The starting design was a nanobody directed at trafficking protein particle complex subunit 5. Both chains are numbered sequentially, without an antibody numbering scheme.

Target: MEARFTRGKSALLERALARPRTEVSLSAFALLFSELVQHCQSRVFSVAELQSRLAALGRQVGARVLDALVAREKGARRETKVLGALLFVKGAVWKALFGKEADKLEQANDDARTFYIIEREPLINTYISVPKENSTLNCASFTAGIVEAVLTHSGFPAKVTAHWHKGTTLMIKFEEAVIARDRALEGR

Starting nanobody: QVQLVESGGGLVQPGGSLRLSCAASGFDIEYYVMGWYRQAPGKQRELVARFSVVGDPKYADSVKGRFTISGDNAKNTVYLQMNSLKPEDTAVYYCNARSILARSGDDPYGYWGQGTQVTVSS

Folding the sequences together gives this model.
């Protein structure tokens, strides 16, 4: 899916997102996340179900985050390259949610379409008084949903999953059509 | 029109330094894997250094600690700082841009400059 900016749709998006979370403080994000976890915990029987629901809620938040960021950019630039989309996530999206850029982007050694966002010390943990393992993975599941929605709605459909590996790691796997399109732009 | 233009080569004494520049046009270097390769007469072209926004810079073992690759997105330019130069570093140095999605041996995805000569001799 791609964001389309017709004159009417652009104006509507800007008005609809006039009250955006475009520069969410880390404390405001932590409060929202805590409320979402509490909401979901009373309605699930397992950690896996909780994380699945948090990812789903993250996808809804991610669509709004994308709309807000697009609305505030004058002459918004449509990303056409995979690295451009990844840079948007690492920079603009992360800064809107957490107040800083993500720590690191990496590519999988044996799969060109798989990338990792690595956060060594998630800042959200300083505001949440829950068991560290559960809190970190729950936050990562929510964040994975956000990133998945941002990428998919930007025209880079991908699956994004959360993993614990020397900190929080989001694994981003792009669909084959994304890879084919990106390669075709260079061969033209 | 995609174009990569190298500059900064020349003659230098052993132990000296040079800074190569690669000015890119037609695309943003931030969206590509940018690299420097070199080719000495009668030898195959070899990777010297490469970097992108993904991962850490990678260097050939023969240049680690002496060469540094960097970029300036505002100038759309890639640099290779070459210190402690040795006669073995003599070669034509080429700038390269390729997709992060390119596989090994995938020339169709790469752009090359025309090269700049570096000569290290007493």
């Amino acid at each position: 899916m791609e964001a389309r900016f017709t004159r009417g749709k652009s104006a509507l998006l800007e008005r609809a997102l006039a009250r955006p979370r475009t520069e969410v403080s880390l404390s405001a994000f932590a409060l929202l996340f805590s409320e979402l976890v509490q909401h979901c915990q009373s309605r699930v029987f397992s950690v896996a179900e909780l994380q699945s629901r948090l990812a789903a809620l993250g996808r809804q938040v991610g669509a709004r985050v994308l709309d807000a960021l697009v609305a505030r950019e004058k002459g918004a630039r449509r990303e056409t390259k995979v690295l451009g989309a990844l840079l948007f996530v690492k920079g603009a999206v992360w800064k809107a949610l957490f107040g800083k850029e993500a720590d690191k982007l990496e590519q999988a050694n044996d799969d060109a379409r798989t990338f990792y966002i690595i956060e060594r010390e998630p800042l959200i943990n300083t505001y949440i008084s829950v068991p560290k393992e559960n809190s970190t993975l729950n936050c990562a599941s929510f964040t994975a949903g956000i990133v998945e929605a941002v990428l998919t709605h930007s025209g880079f459909p991908a699956k994004v999953t959360a993993h614990w590996h020397k900190g929080t790691t989001l694994m981003i796997k792009f669909e084959e059509a994304v890879i084919a399109r990106d390669r075709a732009l260079e061969g033209r | 029109q995609v174009q990569l233009v190298e500059s900064g080569g020349g003659l230098v004494q052993p132990g000296g330094s040079l800074r190569l520049s690669c000015a890119a046009s037609g695309f943003d270097i931030e969206y590509y894997v940018m690299g420097w390769y070199r080719q000495a007469p009668g030898k195959q072209r070899e990777l010297v250094a490469r970097f992108s926004v993904v991962g850490d810079p990678k260097y050939a073992d023969s240049v680690k600690g002496r060469f540094t690759i960097s970029g300036d997105n505002a100038k759309n330019t890639v640099y290779l700082q070459m210190n402690s130069l040795k006669p073995e570093d003599t070669a034509v140095y080429y700038c390269n841009a390729r997709s992060i999605l390119a596989r090994s041996g995938d020339d169709p995805y790469g752009y090359w400059g025309q090269g700049t000569q570096v000569t290290v001799s007493s």

CDR1 lay against a target helix, with Glu30 and Tyr31 on Leu87 and Tyr32 on nearby Lys81. In CDR2, Val53 met the same helix, Val54 rested on a strand, Gly55 made a backbone hydrogen bond with target Leu105, and Asp56 formed a salt bridge with Lys104. From CDR3, Ile100 and Leu101 reached a largely nonpolar patch around target Phe115. All structures and binding effects described here were computed, not measured.

## Mutant 1: D28L and Y31I

D28L and Y31I, both in CDR1, weakened predicted binding. The mutant could not be placed reliably on the target. Asp28 had made no lasting contact, whereas Tyr31 had covered target Gly84 and Leu87, so losing the ring was the likelier cause.

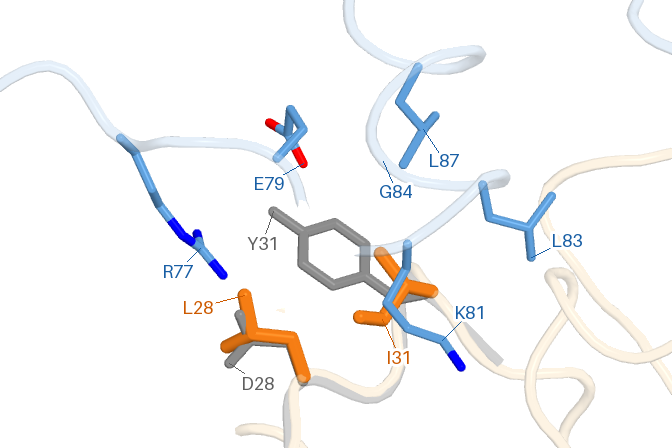
Y31I and D28L superposed on the earlier pose near Gly84 and Leu87, with old side chains gray, new ones orange and target residues blue. The close-ups each come from a single predicted structure, whose polar contacts are dashed; the text counts only contacts that most of the models share.

## Mutant 2: Y31A and Y32L

With Y31A and Y32L, predicted affinity was lower. Again no dependable pose emerged. The two CDR1 tyrosines had lain against target Lys81, Gly84 and Leu87, and smaller aliphatic groups may have covered that surface poorly.

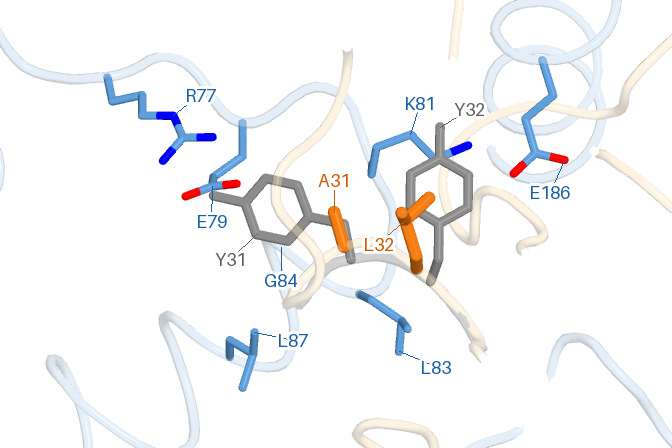
Y31A and Y32L superposed on the earlier pose near target Lys81, Gly84 and Leu87.

## Mutant 3: Y31I and L101A

Pairing Y31I with L101A gave weaker predicted binding. The binding mode was uncertain. In CDR3, Leu101 had contacted target Val82, Phe115, Ile179 and Asp182, a span that alanine's methyl group could hardly cover, though Tyr31 was also missing.

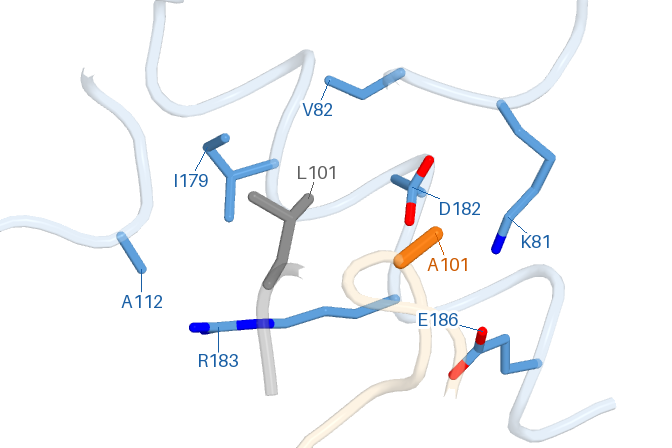
L101A superposed on the earlier pose near target Val82, Ile179 and Asp182.

## Mutant 4: Y32R and V53S

Y32R and V53S left predicted affinity essentially unchanged. In a shifted pose, Arg32 formed a salt bridge with target Glu186 but approached the positive Lys81. Ser53 kept contact with Leu87 but not Leu83, and the binder's Leu101 lost its backbone hydrogen bond to Arg183. Gains and losses may have cancelled.

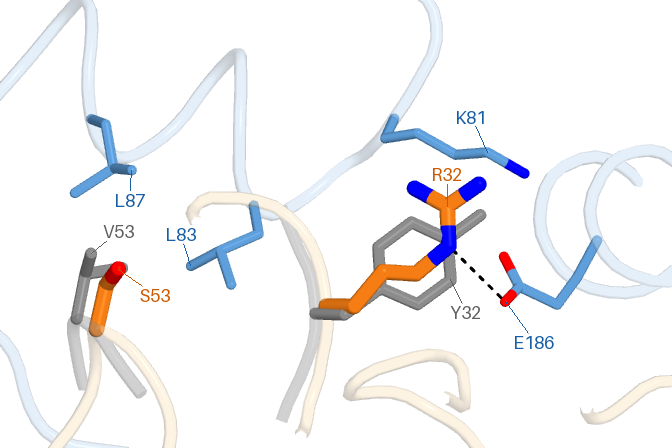
Y32R and V53S with target Lys81, Leu83, Leu87 and Glu186.

## Mutant 5: E30R and Y109S

Predicted binding became much stronger with E30R and Y109S. In CDR1, Arg30 lay on target Leu87 as glutamate had, despite now approaching the like-charged Arg77. In CDR3, Tyr109 had only grazed Glu186, and serine made no persistent contact. These contacts did not explain the gain. Both substitutions entered the working design.

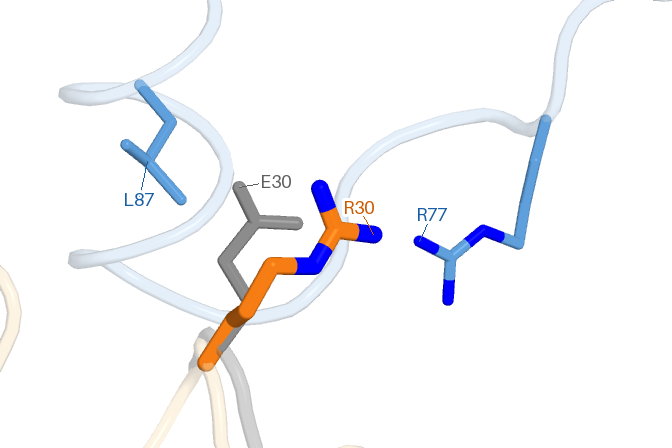
E30R with target Arg77 and Leu87.

## Mutant 6: S99R and Y111H

The CDR3 substitutions S99R and Y111H made no appreciable difference to predicted affinity. Ser99 had rested on target Glu186, and Tyr111 had brushed Glu186 and Gly187; neither replacement held a contact. The pose moved, separating the binder's Val54 from Phe115 and its Leu101 from Asp182 and Arg183. Why these losses cost so little was unclear.

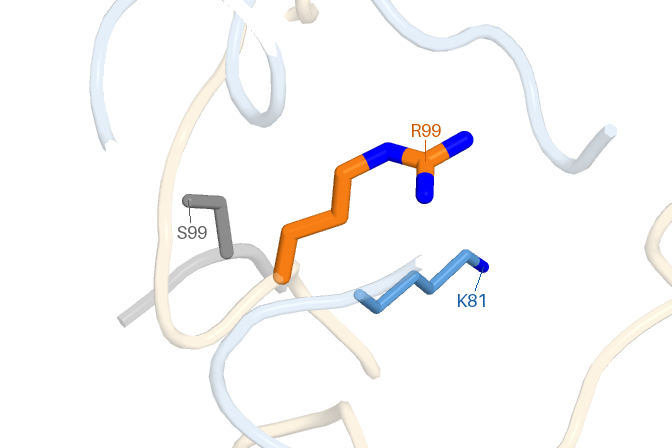
S99R near target Lys81, with the previous binder superposed on the new pose.

## Mutant 7: G55E and I100V

G55E with I100V produced far weaker predicted binding. No reliable complex was obtained. Gly55 had bonded to the backbone of target Leu105, an approach that a side chain might obstruct, and shortening Ile100 may have loosened its fit against Leu83.

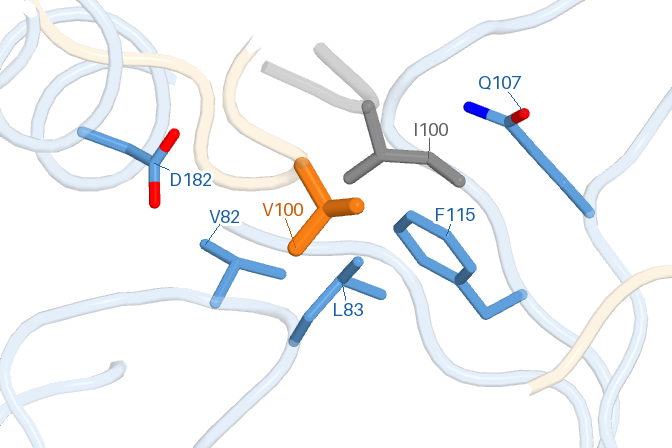
I100V superposed on the earlier pose near target Leu83, Gln107 and Phe115.

## Mutant 8: G55R and A102S

Predicted affinity was lower for G55R with A102S. Arg55 gave up the backbone bond to target Leu105, instead lying on Gln107 and hydrogen bonding to Asn109 and the Ala108 backbone. The binder's Val54 gained a backbone bond to Gln107, while Val53 left Leu87. Ser102 lacked alanine's marginal contact with Arg183. The new polar contacts apparently did not repay the rearrangement of CDR2.

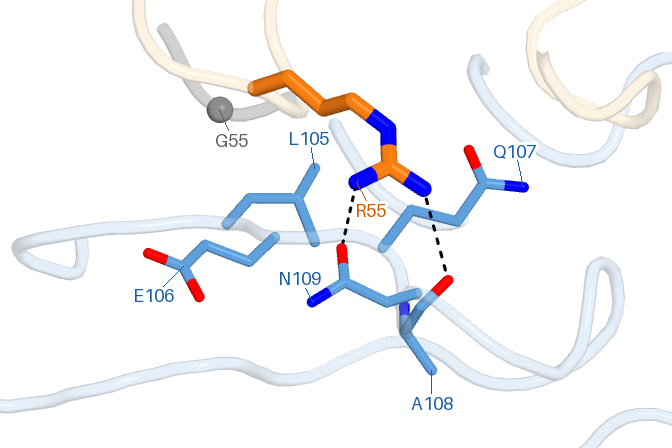
G55R with target Leu105, Gln107, Ala108 and Asn109.

## Mutant 9: Y31V and V54Y

Y31V and V54Y lowered predicted affinity sharply. The mutant's position was unresolved. Val54 had fitted against target Leu105, Glu106, Gln107 and Phe115, where tyrosine may have been too bulky, while valine at 31 removed the ring from Lys81 and Gly84.

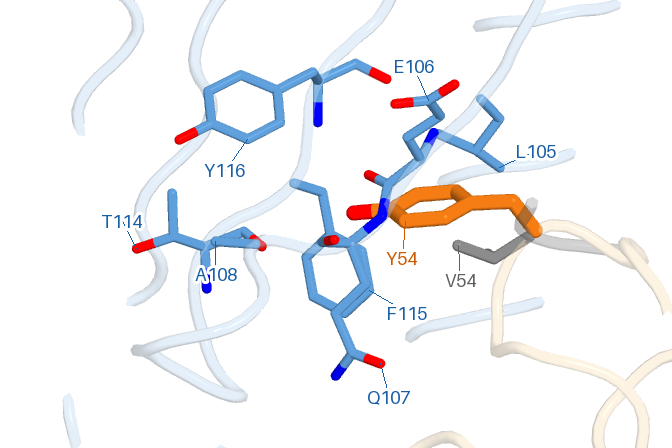
V54Y superposed on the earlier pose near target Leu105, Gln107 and Phe115.

## Mutant 10: L101F and Y111D

L101F and Y111D strengthened predicted binding. Phe101 kept leucine's contacts with target Val82, Phe115 and Asp182, added Ala112 and Ile179, and rested against Arg183 instead of hydrogen bonding to it. The larger ring plausibly filled this pocket better. Asp111 also settled on Gly187, and the binder's Ser109 and Gly110 gained hydrogen bonds to Glu186, so credit could not be assigned. This became the working design.

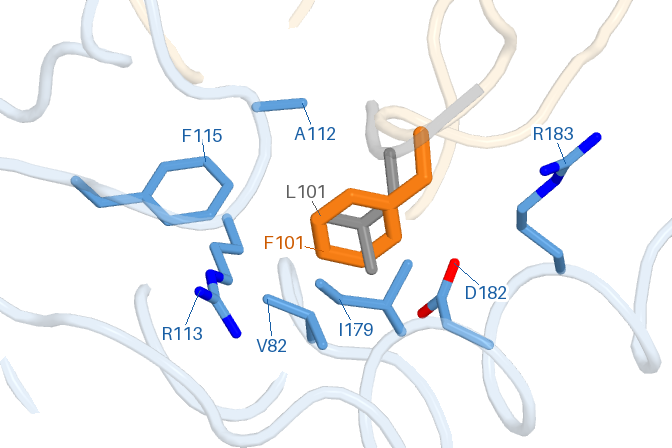
L101F among target Val82, Ala112, Phe115, Ile179, Asp182 and Arg183.

## Mutant 11: S109H and D111G

Predicted affinity was higher with S109H and D111G. Where serine had hydrogen bonded to target Glu186, His109 lay across Glu186 and Gly187 and bonded to the latter's backbone. Gly111 made no lasting contact and Gly110 lost its bond to Glu186, but the binder's Arg103 came against Arg183. Histidine, both flat and polar, may have suited this exposed tail. Both substitutions were carried forward.

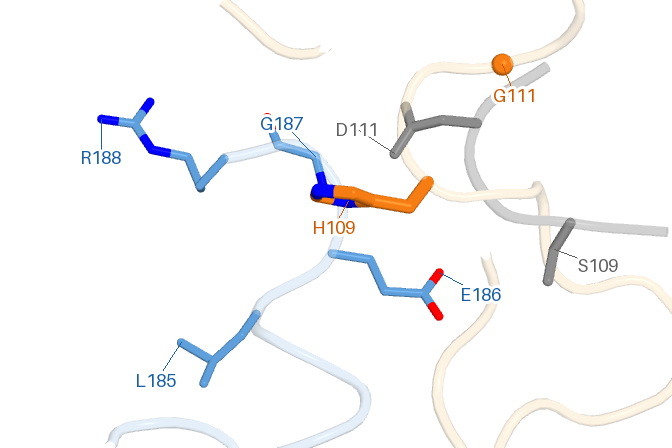
S109H and D111G near target Glu186 and Gly187, with the previous binder superposed on the new pose.

## Mutant 12: G55S and D106N

For G55S with D106N, predicted binding was much weaker. Ser55 lost the backbone bond to target Leu105, and neutral Asn106 in CDR3 lost the salt bridge to Arg183. The binder's Arg30 and Val53 left Leu87, and Tyr32 moved from Lys81 to Glu186. New contacts from Tyr31 to Leu83 and Val54 to the Gln107 backbone seemingly could not replace two polar anchors.

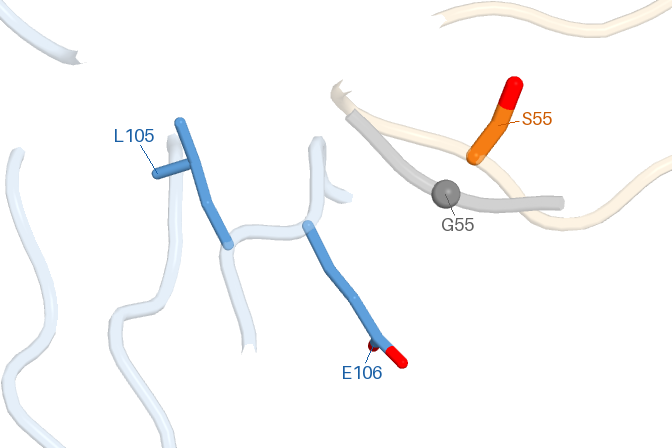
G55S beside target Leu105 and Glu106.

## Mutant 13: V53G and H109Y

Combining V53G with H109Y left predicted affinity far lower. No trustworthy pose was found. Glycine removed the side chain that had met target Leu83 and Leu87, and tyrosine may have been unable to reproduce histidine's bond to Gly187.

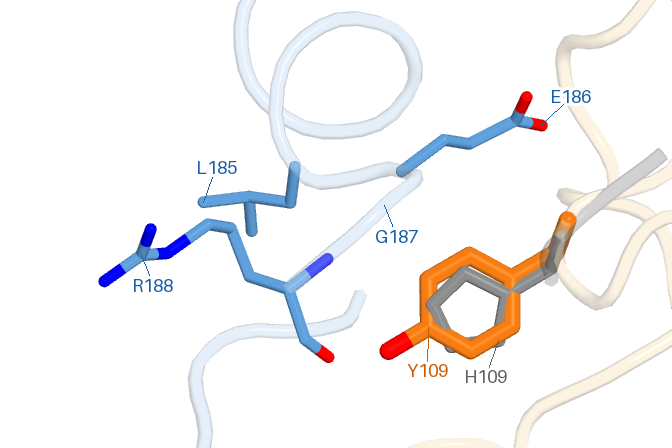
H109Y superposed on the earlier pose near target Glu186 and Gly187.

## Mutant 14: R30L and G55K

R30L and G55K greatly weakened predicted binding. Leu30 still touched target Leu87, but Lys55 traded the Leu105 backbone bond for contact with Gln107. The binder's Val54 and Ile100 gained backbone bonds to Gln107, although Ile100 no longer packed against it. Both CDR1 tyrosines left Lys81, with Tyr31 reaching Leu83. A side chain at 55 again appeared to disturb how the loops sat.

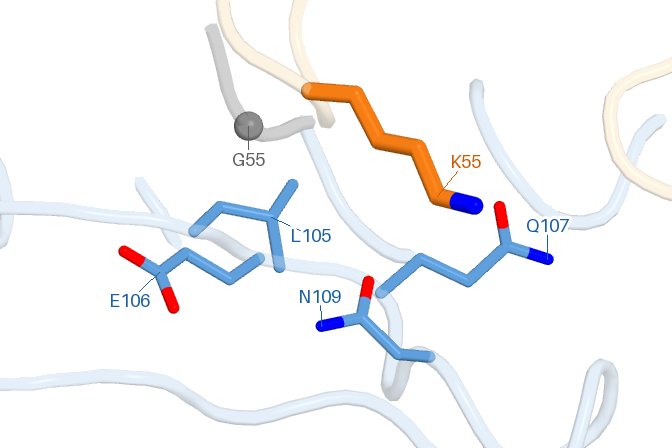
G55K with target Leu105, Gln107 and Asn109.

## Mutant 15: S52E and F101R

Much lower predicted affinity followed S52E and F101R. The placement of this mutant was uncertain. Arginine would have put a charge in the largely nonpolar pocket that held Phe101, beside target Arg183. Glutamate added another where Ser52 in CDR2 had skimmed Leu83.

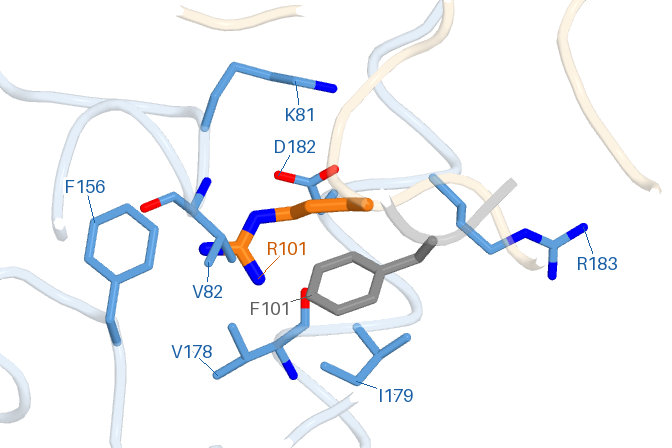
F101R superposed on the earlier pose near target Val82, Ile179 and Arg183.

## Mutant 16: R30H and R98V

With R30H and R98V, predicted binding was far weaker. No convincing complex formed. Histidine may have reached target Leu87 less well than arginine. Arg98 had made no persistent target contact, so any effect there was probably indirect, perhaps through the shape of CDR3.

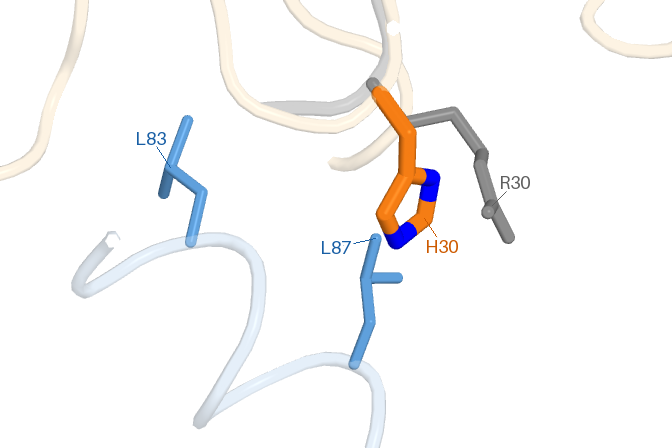
R30H superposed on the earlier pose near target Leu83 and Leu87.

## Mutant 17: V53Y and R103W

V53Y and R103W brought a large drop in predicted affinity. The pose could not be established. Tyrosine may have crowded target Leu83 and Leu87. Tryptophan removed a like-charge pairing between the binder's Arg103 and target Arg183, but replaced a flexible contact with a bulky ring.

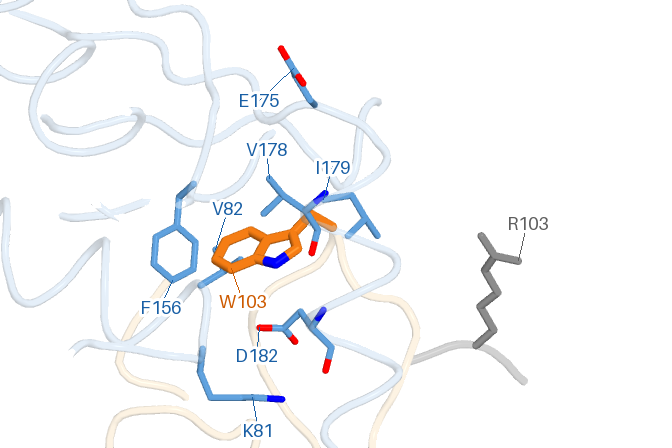
R103W superposed on the earlier pose near target Val178, Ile179 and Asp182.

## Mutant 18: V53A and G55A

The CDR2 substitutions V53A and G55A made predicted binding much weaker. The nanobody adopted a different pose. Ala53 kept target Leu87, lost Leu83 and made a backbone hydrogen bond to Lys90, while Ala55 touched Lys104 instead of bonding to Leu105. Even a methyl group at 55 may have prevented the original backbone pairing.

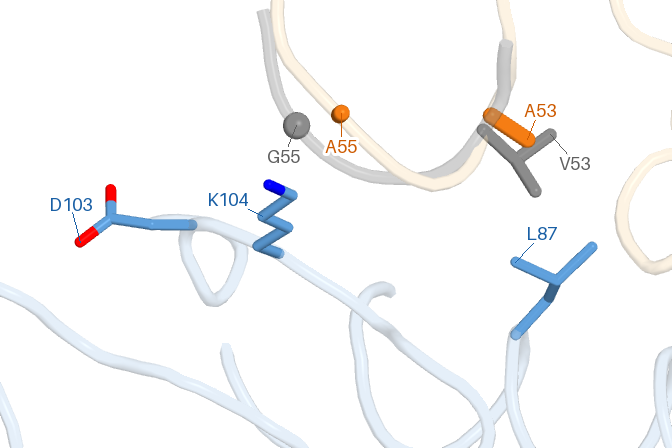
V53A and G55A near target Leu87 and Lys104, with the previous binder superposed on the new pose.

## What the predictions favored

The best design was mutant 11, which differed from the start by E30R, L101F, Y109H and Y111G. Its predicted binding was far stronger, and its interface was modelled with confidence.

Final nanobody: QVQLVESGGGLVQPGGSLRLSCAASGFDIRYYVMGWYRQAPGKQRELVARFSVVGDPKYADSVKGRFTISGDNAKNTVYLQMNSLKPEDTAVYYCNARSIFARSGDDPHGGWGQGTQVTVSS

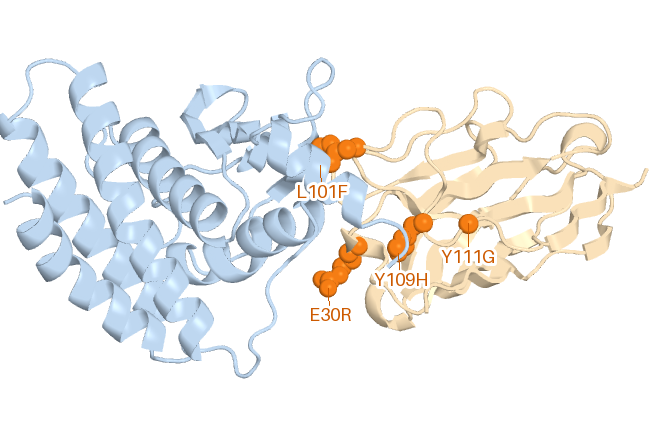
The final complex, with the target pale blue, the binder pale orange and side chains that differ from the start as orange spheres.

Because substitutions came in pairs, preferences at single positions remained inferences. The predictions favored a large nonpolar side chain at binder position 101, best of all phenylalanine, in the pocket around target Val82, Phe115 and Ile179, with Ile100 alongside. On the Leu83–Leu87 helix they favored Arg30, the ring of Tyr31 and a compact Val53, although mutant 4 tolerated serine at 53 together with arginine at 32.

Along the target strand, the favored arrangement was a small hydrophobic Val54 followed by Gly55, its backbone bonded to Leu105. Polar contacts completed the interface: Asp56 with target Lys104, Asp106 with Arg183, and His109 with the Gly187 backbone. Position 111 needed no side chain.

The predictions argued against aliphatic replacements for Tyr31, bulky rings at 53 or 54, and alanine or arginine at 101. Above all, they disfavored a side chain at 55: every mutant carrying one had weaker predicted binding, even when it made new contacts.